# Editing a minibinder against a plant C2 domain protein

A phenylalanine on one of the target's β-strands gave this site its character, an aromatic ring in the company of a tyrosine, small polar residues and long basic side chains. The target was a C2 domain-containing protein from flowering plants (Mesangiospermae), and the starting design was a 91-residue minibinder.

Target sequence: MSGLLEIMLVDAHGLPESDVVGKMDPYVLIQYKTHKLKSYVAKGQGSNPVWNDKFTLWVDYPEPNGHYDVRFRIFDRDTLSADDLIGETTICVKDIVELGVEKGKAMVEPRKYSVFESKNGELTADRAGDLHVGLTFTTKQ

Starting binder: QDVRLTPIVEAPDGDPVQEKEVKAEIDGVVARAILTASGLDPKEEYVLTLAAKYGKNLTIFARVLPKNKKSVKVEVIYDVKTKELKVKLLQ

The predicted pose of the binder on its target:
Amino acid sequence: MSGLLEIMLVDAHGLPESDVVGKMDPYVLIQYKTHKLKSYVAKGQGSNPVWNDKFTLWVDYPEPNGHYDVRFRIFDRDTLSADDLIGETTICVKDIVELGVEKGKAMVEPRKYSVFESKNGELTADRAGDLHVGLTFTTKQ
Amino acid sequence: QDVRLTPIVEAPDGDPVQEKEVKAEIDGVVARAILTASGLDPKEEYVLTLAAKYGKNLTIFARVLPKNKKSVKVEVIYDVKTKELKVKLLQ
Repeated sequence: MSGLLEIMLVDAHGLPESDVVGKMDPYVLIQYKTHKLKSYVAKGQGSNPVWNDKFTLWVDYPEPNGHYDVRFRIFDRDTLSADDLIGETTICVKDIVELGVEKGKAMVEPRKYSVFESKNGELTADRAGDLHVGLTFTTKQ
Repeated sequence: QDVRLTPIVEAPDGDPVQEKEVKAEIDGVVARAILTASGLDPKEEYVLTLAAKYGKNLTIFARVLPKNKKSVKVEVIYDVKTKELKVKLLQ
């Protein structure tokens, strides 16, 4: 069985502040297996960006290697150097895929997920803000 | 060296609650632990987030818990080679 996972990236709140003068320009890199998807840049929106961006991923069920993790990395776009990793979270989509396979379609309404702060390019166990994400799985017929 | 698991439980509109750290001993290439998220409001759909630390490595994994339960038990499996977490809901 296979289907389409729709990801609704709504917004984030309380993201760690940048040391750079001016407001951050946050965007999200979404990764599932080898697939990478990039959101709009929330130019000048700082710690509370709004994207309202939608993404689609193909998901097999069962996935042969048990990969049901979708990684969300939040970056501050930098015009002068590499973008800085602000924070990260990873969401398990196995349950919504299983329910969608059983029912034809399943939805998790947009809800918050804790963001974990990056310091010196390394992810920490310190929470700083949240990411607001909705998930919908539709089984392919 | 052990795997240290920090569970964080949160309702959709509630403040996250960090639970007590759990030590998961490595047996071969995996570490396992059983965790219970308790004191849940059955009307709410909680997220369990696990922060797994193994040496300098940190893995974050969030899973939505079923509604209509006052507690949920999970088995956590950490693969020390791949640094991946799997979380299985138990009854």

All structures and binding outcomes here were computed, and none was measured. Each variant was made from the best design so far, the incumbent, and compared with it.

## The paired strand and its surroundings

Ala62Leu changed the binder's sixth strand, where the alanine's backbone hydrogen-bonded to the backbone of target Thr90 and Cys92. The predicted binding call was a large loss, and the starting design stayed. The binder could no longer be placed reliably on the target. Paired strands must lie close together, and I suspect leucine was too bulky to allow that.

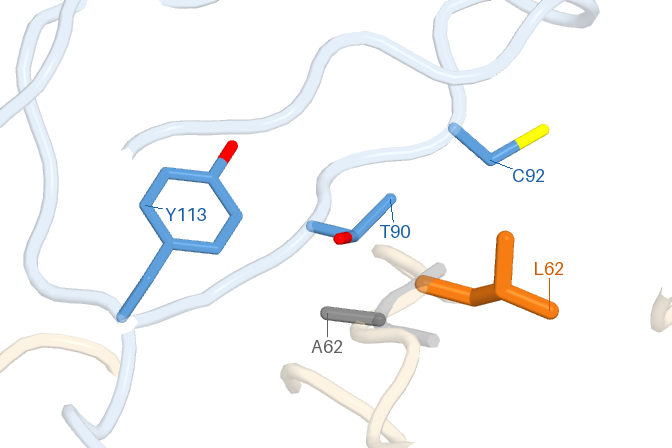
Ala62Leu laid onto the earlier design's pose, with the old side chain gray, the new one orange, and target Thr90, Cys92 and Tyr113 blue. The close-ups each come from a single predicted structure, whose polar contacts are dashed; some don't hold up in repeat predictions, and the text doesn't count them.

On the same strand, Ile60Arg replaced a side chain that rested against the target's phenylalanine, Phe116. Under this variant, interaction was predicted to be strongly disfavoured. No dependable complex emerged, plausibly because a long, charged residue was a poor substitute for compact hydrocarbon beside the ring.

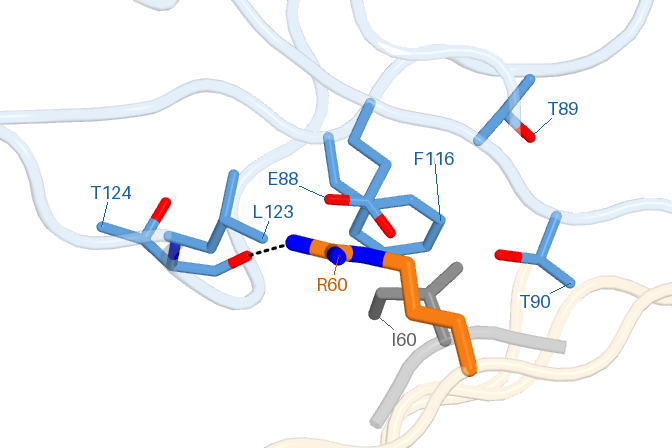
Ile60Arg with target Glu88, Thr89, Thr90, Phe116, Leu123 and Thr124.

Tyr46Met altered a binder loop residue that only grazed target Arg111. My read of the prediction was a large loss in affinity, with no settled binding mode. So slight a contact did not explain the result, though the tyrosine may have supported the binder's own loop.

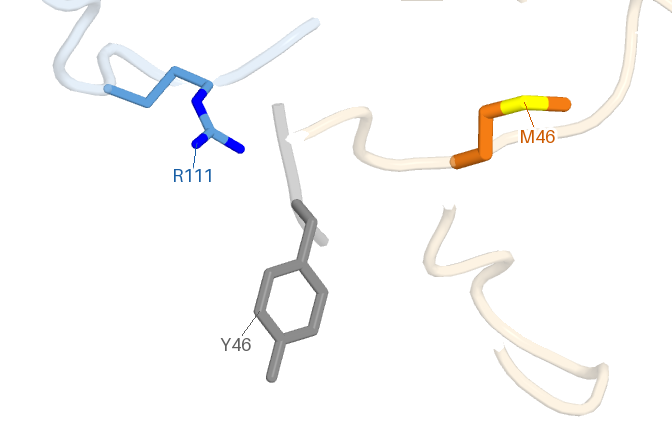
Tyr46Met laid onto the earlier design's pose, beside target Arg111.

Ile8Val and Ser38His came together. Ile8, on the binder's first strand, leaned on target Phe116, while Ser38, on the fourth, had no lasting target contact. The computed outcome for binding was a steep decline, and the binder's position became uncertain. Trimming the isoleucine may have loosened packing at the ring, but the histidine could equally have disturbed the fold.

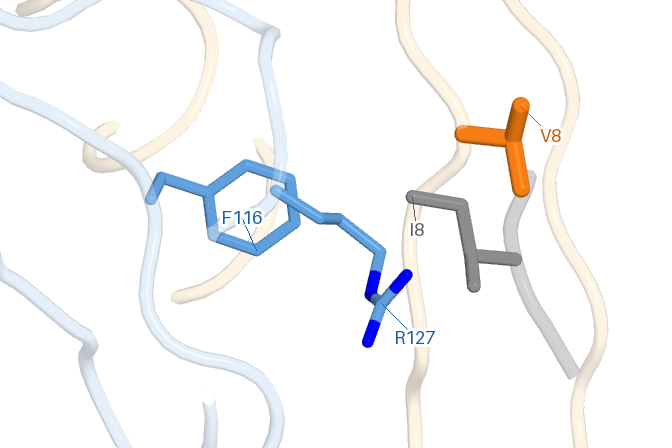
Ile8Val laid onto the earlier design's pose, with target Phe116 and Arg127.

Tyr46Gln put a polar amide in place of the tyrosine that brushed target Arg111. It made predicted binding much weaker, again without a well-defined complex. Since neither methionine nor glutamine could stand in, I inferred that the loop depended on something particular to tyrosine, perhaps its flat ring.

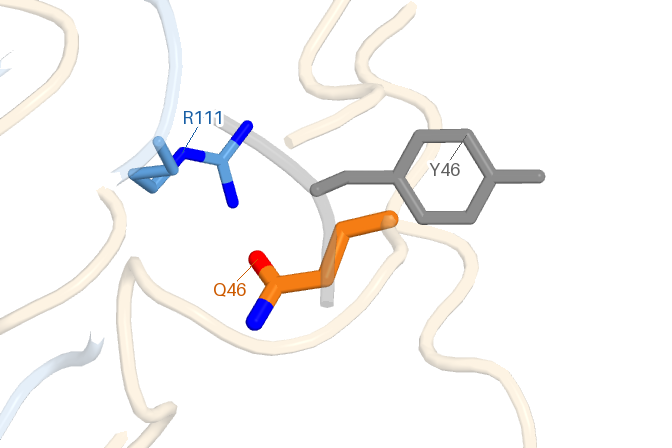
Tyr46Gln laid onto the earlier design's pose, beside target Arg111.

Ala62Lys returned to the alanine paired with target Thr90 and Cys92. In the model, this variant behaved as a severely compromised binder with no reliable placement. Lysine and leucine differ in charge but are both much larger than alanine, which pointed to size as the shared problem.

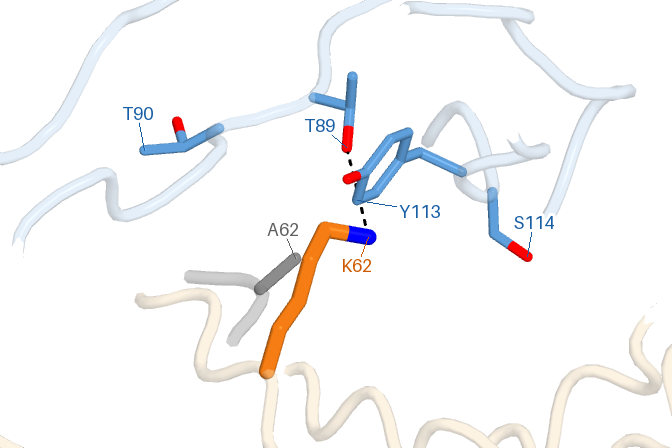
Ala62Lys with target Thr89, Thr90, Tyr113 and Ser114.

## Along the target's Arg111–Ser114 stretch

Ala11Ser added a hydroxyl to a binder loop residue lying lightly against target Arg111 and Lys112. The predicted binding call was no real change, so the starting design remained the incumbent. The serine only skimmed Lys112, and the position was probably too peripheral for so small an edit to matter.

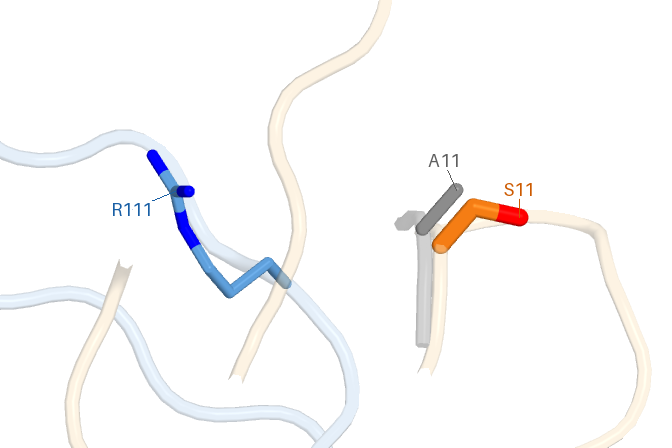
Ala11Ser beside target Arg111.

Glu10Leu changed a first-strand residue that hydrogen-bonded through its backbone to target Arg111, and also to the backbone and side chain of target Ser114. Under this variant, interaction was predicted to be favoured, and it became the incumbent.

The leucine made only glancing contact with target Lys112, Tyr113, Ser114 and Arg127, but the interface shifted around it. Binder Glu19 gained a salt bridge to Arg127, and binder Ala51 and Ile60 settled against target Phe116 and Glu88, respectively. Meanwhile, binder Ile8 left Phe116, Gly14 lost its backbone hydrogen bond to Lys112, and Pro16 left Arg127. The gain may have come from this repositioning or from removing a partly buried charge, but the contacts did not settle it.

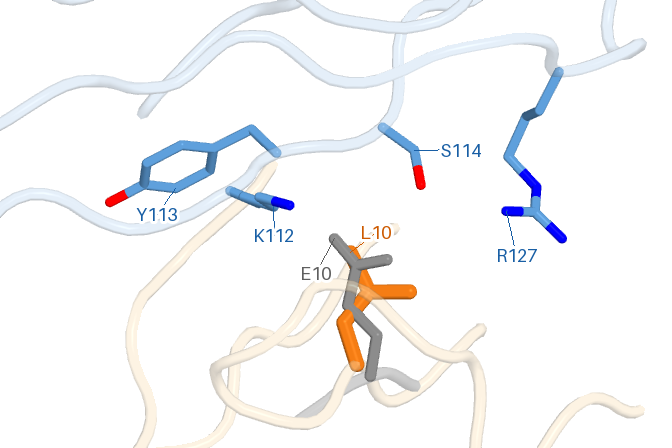
Glu10Leu with target Lys112, Tyr113, Ser114 and Arg127.

Leu10Gln then replaced that loosely engaged leucine, while Glu45Asp shortened a binder loop residue whose backbone hydrogen-bonded to target Arg111. I read the prediction as a large gain in affinity, and both edits were carried forward.

Gln10 lay against target Lys112, and Asp45 packed against Arg111 and formed a salt bridge with it. Binder Ile8 now met target Ser114 and Phe116, and Pro16 returned to Arg127, although the Glu19 salt bridge and a contact between binder Ile60 and target Leu123 were lost. The shorter acid may have presented its charge better to the arginine, and a neutral amide may have suited the polar surface. Neither edit was tried alone, so I could not divide the credit.

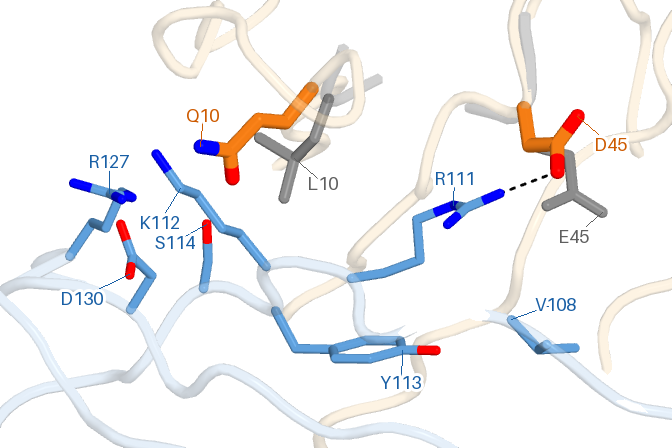
Leu10Gln and Glu45Asp with target Val108, Arg111, Lys112, Tyr113, Ser114, Arg127 and Asp130.

## Around the target's Phe116 and Arg127

Ile8Trp, Pro12Gln, Ile60Thr and Ala62Tyr were made at once. In the incumbent, Ile8 touched target Ser114, Phe116 and Arg127, and the loop residue Pro12 rested on Arg111. Ile60 spanned target Glu88, Thr89, Thr90 and Phe116, while Ala62 held its strand pairing and touched target Tyr113. The computed outcome for binding was a sharp decline, with no convincing docked arrangement. Tyrosine at position 62 was a natural suspect after leucine and lysine, but any of the edits could have contributed.

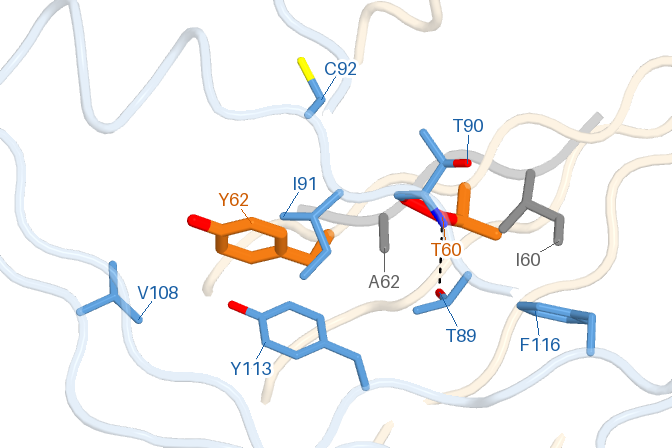
Ala62Tyr and Ile60Thr with target Thr89, Thr90, Ile91, Cys92, Val108, Tyr113 and Phe116.

Ile8Ser changed only the isoleucine that lay across target Ser114, Phe116 and Arg127. It made predicted binding weaker and was not kept. The serine found no lasting contact. Binder Gln10 traded its packing on Lys112 for hydrogen bonds to Arg111 and Ser114, while Asp45 lost its salt bridge and binder Thr49 left Ser114. Serine was probably too short and polar to cover the patch, and the new hydrogen bonds apparently did not compensate.

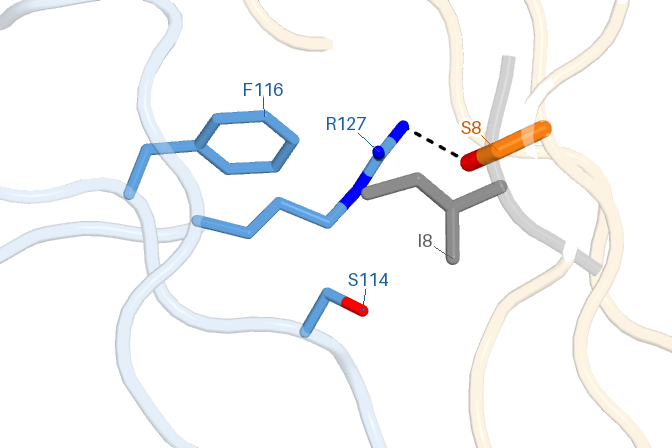
Ile8Ser with target Ser114, Phe116 and Arg127.

Another variant combined Ile8Tyr, Ala51Met, Ile60Arg and Arg63His. Both isoleucines and the fifth-strand Ala51 had touched target Phe116, and Arg63, on the sixth strand, had formed a salt bridge with target Asp95. The variant behaved as a badly compromised binder in the prediction, which gave no trustworthy complex. Ile60Arg had already been damaging alone, though crowding at the ring or loss of the charge facing Asp95 could also have mattered.

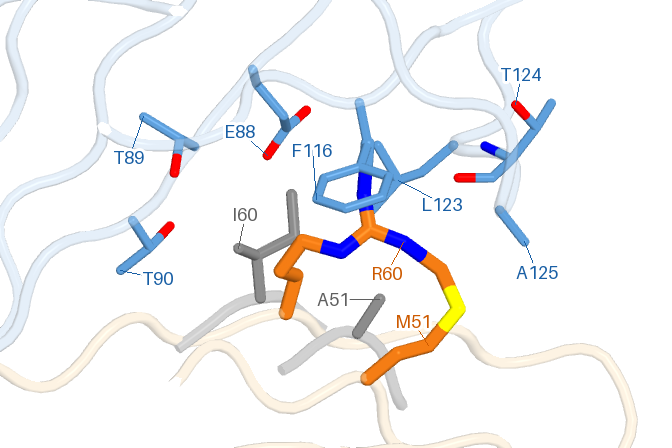
Ile60Arg and Ala51Met with target Glu88, Thr89, Thr90, Phe116, Leu123, Thr124 and Ala125.

Asp2Thr, Arg4Glu, Pro16Val and Asn57Thr also came as a group. Only Pro16, in a loop against target Arg127, had a persistent target contact; Asp2 and Arg4 lay on the binder's first strand and Asn57 on its sixth. The predicted binding call was a gain, and all four edits entered the incumbent.

Val16 kept the contact with Arg127, while binder Gln10 moved off target Lys112 to pack against Ser114 and hydrogen-bond to its backbone and side chain. Replacing proline may have let the loop relax, but the other edits could have acted indirectly.

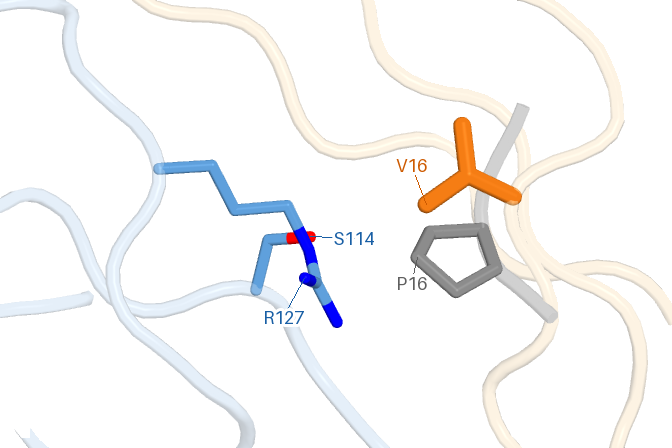
Pro16Val with target Ser114 and Arg127.

## On either side of the target's Tyr113

Gln10Ile replaced the glutamine that now hydrogen-bonded to target Ser114 and Asp130. Under this variant, modelled interaction was strongly disfavoured. The isoleucine merely brushed Lys112 and Ser114, binder Ile8 came off Ser114 and Phe116, and Val16 came off Arg127. The Glu19 salt bridge to Arg127 and the contact of Ile60 with Leu123 returned.

This resembled the arrangement with leucine, which had beaten glutamate, so hydrophobicity alone was not the explanation. My inference was that the position benefited from being uncharged, and benefited further from a neutral side chain able to form hydrogen bonds.

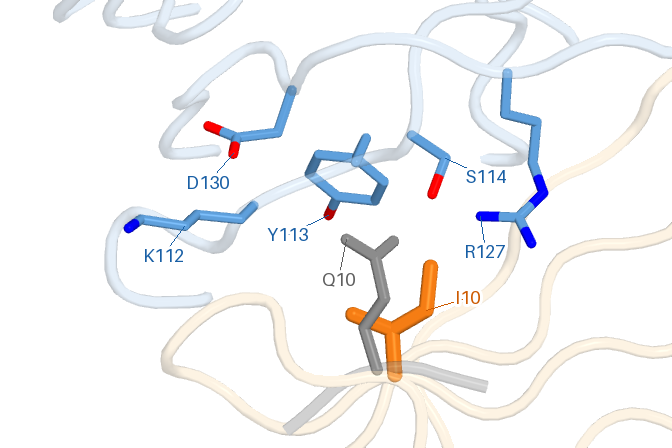
Gln10Ile with target Lys112, Tyr113, Ser114, Arg127 and Asp130.

Val47Glu put an acid on the binder's fifth strand, where valine nestled against target Arg111 and Tyr113. My read of the model was a large loss in affinity. The glutamate kept only Tyr113, and binder Asp45 lost both its packing and its salt bridge with Arg111. Binder Asp13 also lost its backbone hydrogen bond to Lys112, although Gln10 and Pro12 gained contacts along that stretch. A second acid probably disrupted the existing ion pair while removing useful nonpolar surface.

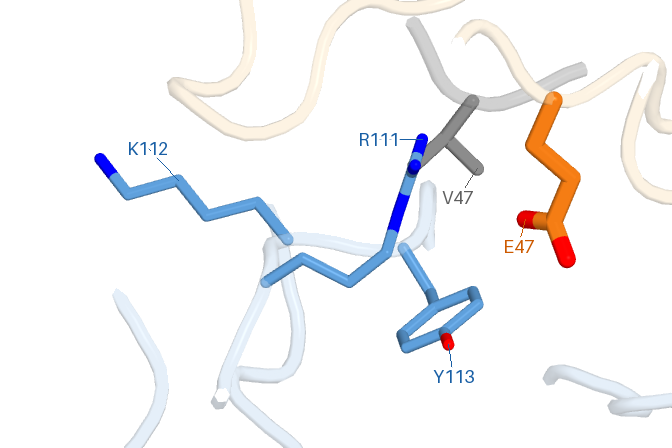
Val47Glu with target Arg111, Lys112 and Tyr113.

Ala62Ser changed the alanine that paired with target Thr90 and Cys92 and touched Tyr113. The computed outcome for binding was essentially no change, and the incumbent stayed. Serine preserved those contacts and added a hydrogen bond to the Thr90 backbone, while binder Lys53 lost its salt bridge to target Glu122. Serine was apparently small enough to fit, and the gain and loss may have cancelled.

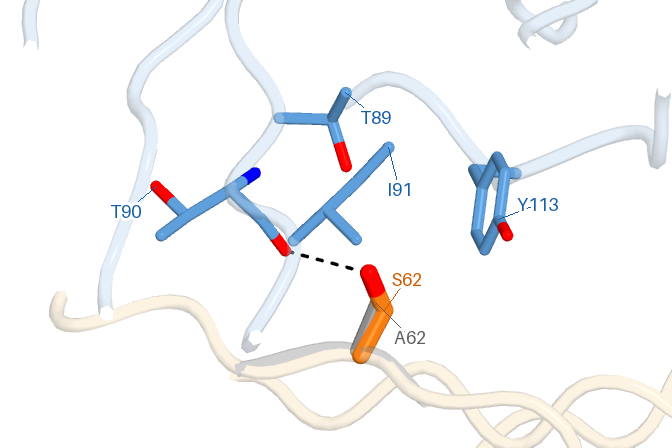
Ala62Ser with target Thr89, Thr90, Ile91 and Tyr113.

Glu21Thr and Val64Ile changed a binder loop residue without lasting target contact and a sixth-strand valine that skimmed target Val108, Arg111 and Tyr113. Together they made predicted binding little different, and neither was kept. Ile64 packed against Val108 and Arg111, but binder Asp13 lost its hydrogen bond to Lys112. There seemed to be room for the extra carbon, without a net benefit in this pairing.

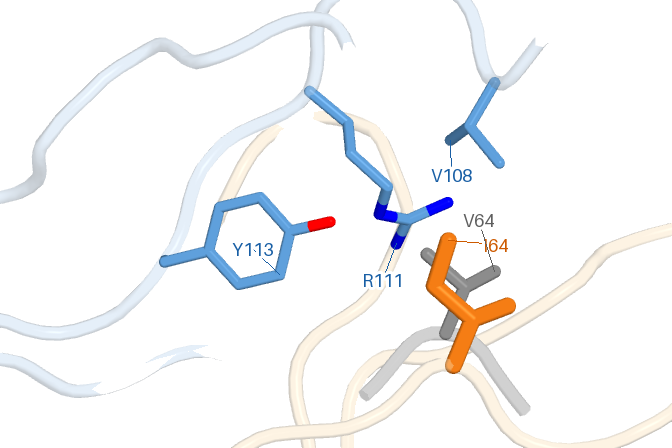
Val64Ile with target Val108, Arg111 and Tyr113.

Val64Ile was also combined with Lys23Leu, Val30Ile and Leu50Ile, on the binder's third, fourth and fifth strands. Apart from the light touch of Val64, none of the old residues consistently met the target. This variant behaved as a heavily compromised binder in the model, its placement unresolved. Because Val64Ile had been tolerated before, I suspected that the other edits disturbed the binder's own structure.

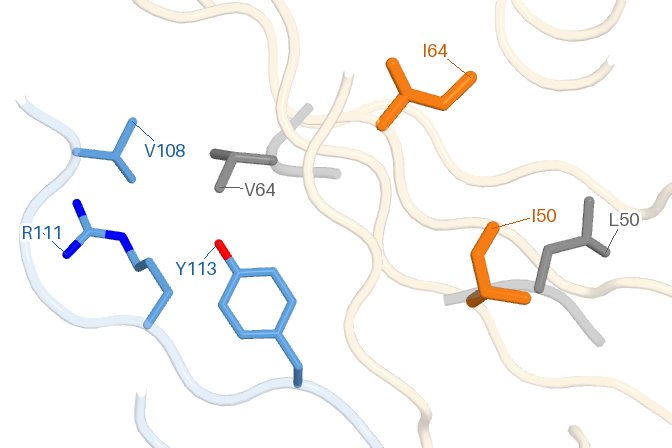
Val64Ile and Leu50Ile laid onto the earlier design's pose, with target Val108, Arg111 and Tyr113.

## The whole interface

The best design carried Asp2Thr, Arg4Glu, Glu10Gln, Pro16Val, Glu45Asp and Asn57Thr. It was predicted to bind far better than the starting design, through a confidently modelled interface.

Final binder: QTVELTPIVQAPDGDVVQEKEVKAEIDGVVARAILTASGLDPKEDYVLTLAAKYGKTLTIFARVLPKNKKSVKVEVIYDVKTKELKVKLLQ

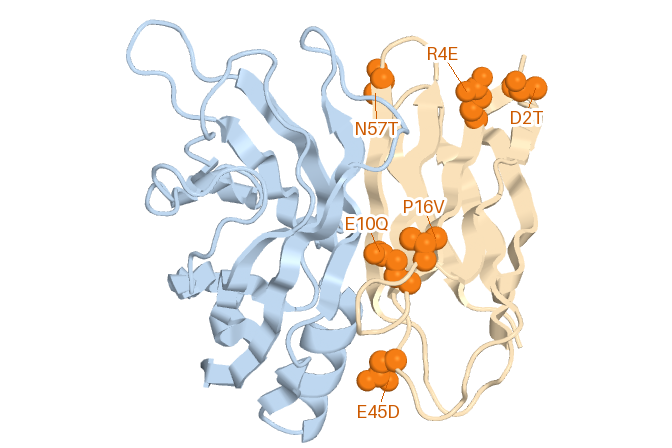
The final complex, with the target pale blue, the binder pale orange and the side chains that differ from the start as orange spheres.

The predictions favoured a binder that paired its sixth strand with target Thr90 and Cys92 through a small residue at position 62, either alanine or serine. Beside it, binder Phe61 covered Cys92 and Arg63 met target Asp95. Target Phe116 was surrounded by the largely nonpolar side chains of binder Ile8, Thr49, Ala51, Leu58 and Ile60, with the most direct evidence for keeping the two isoleucines.

Along the polar stretch, the favoured combination was a neutral glutamine at binder position 10, facing target Ser114 and Asp130, and an aspartate at 45 facing Arg111, with a nonpolar valine nearby at 47. The predictions argued against bulk at 62, arginine at 60, serine at 8, isoleucine at 10 and an acid at 47. They also favoured keeping binder Tyr46, even though it scarcely touched the target.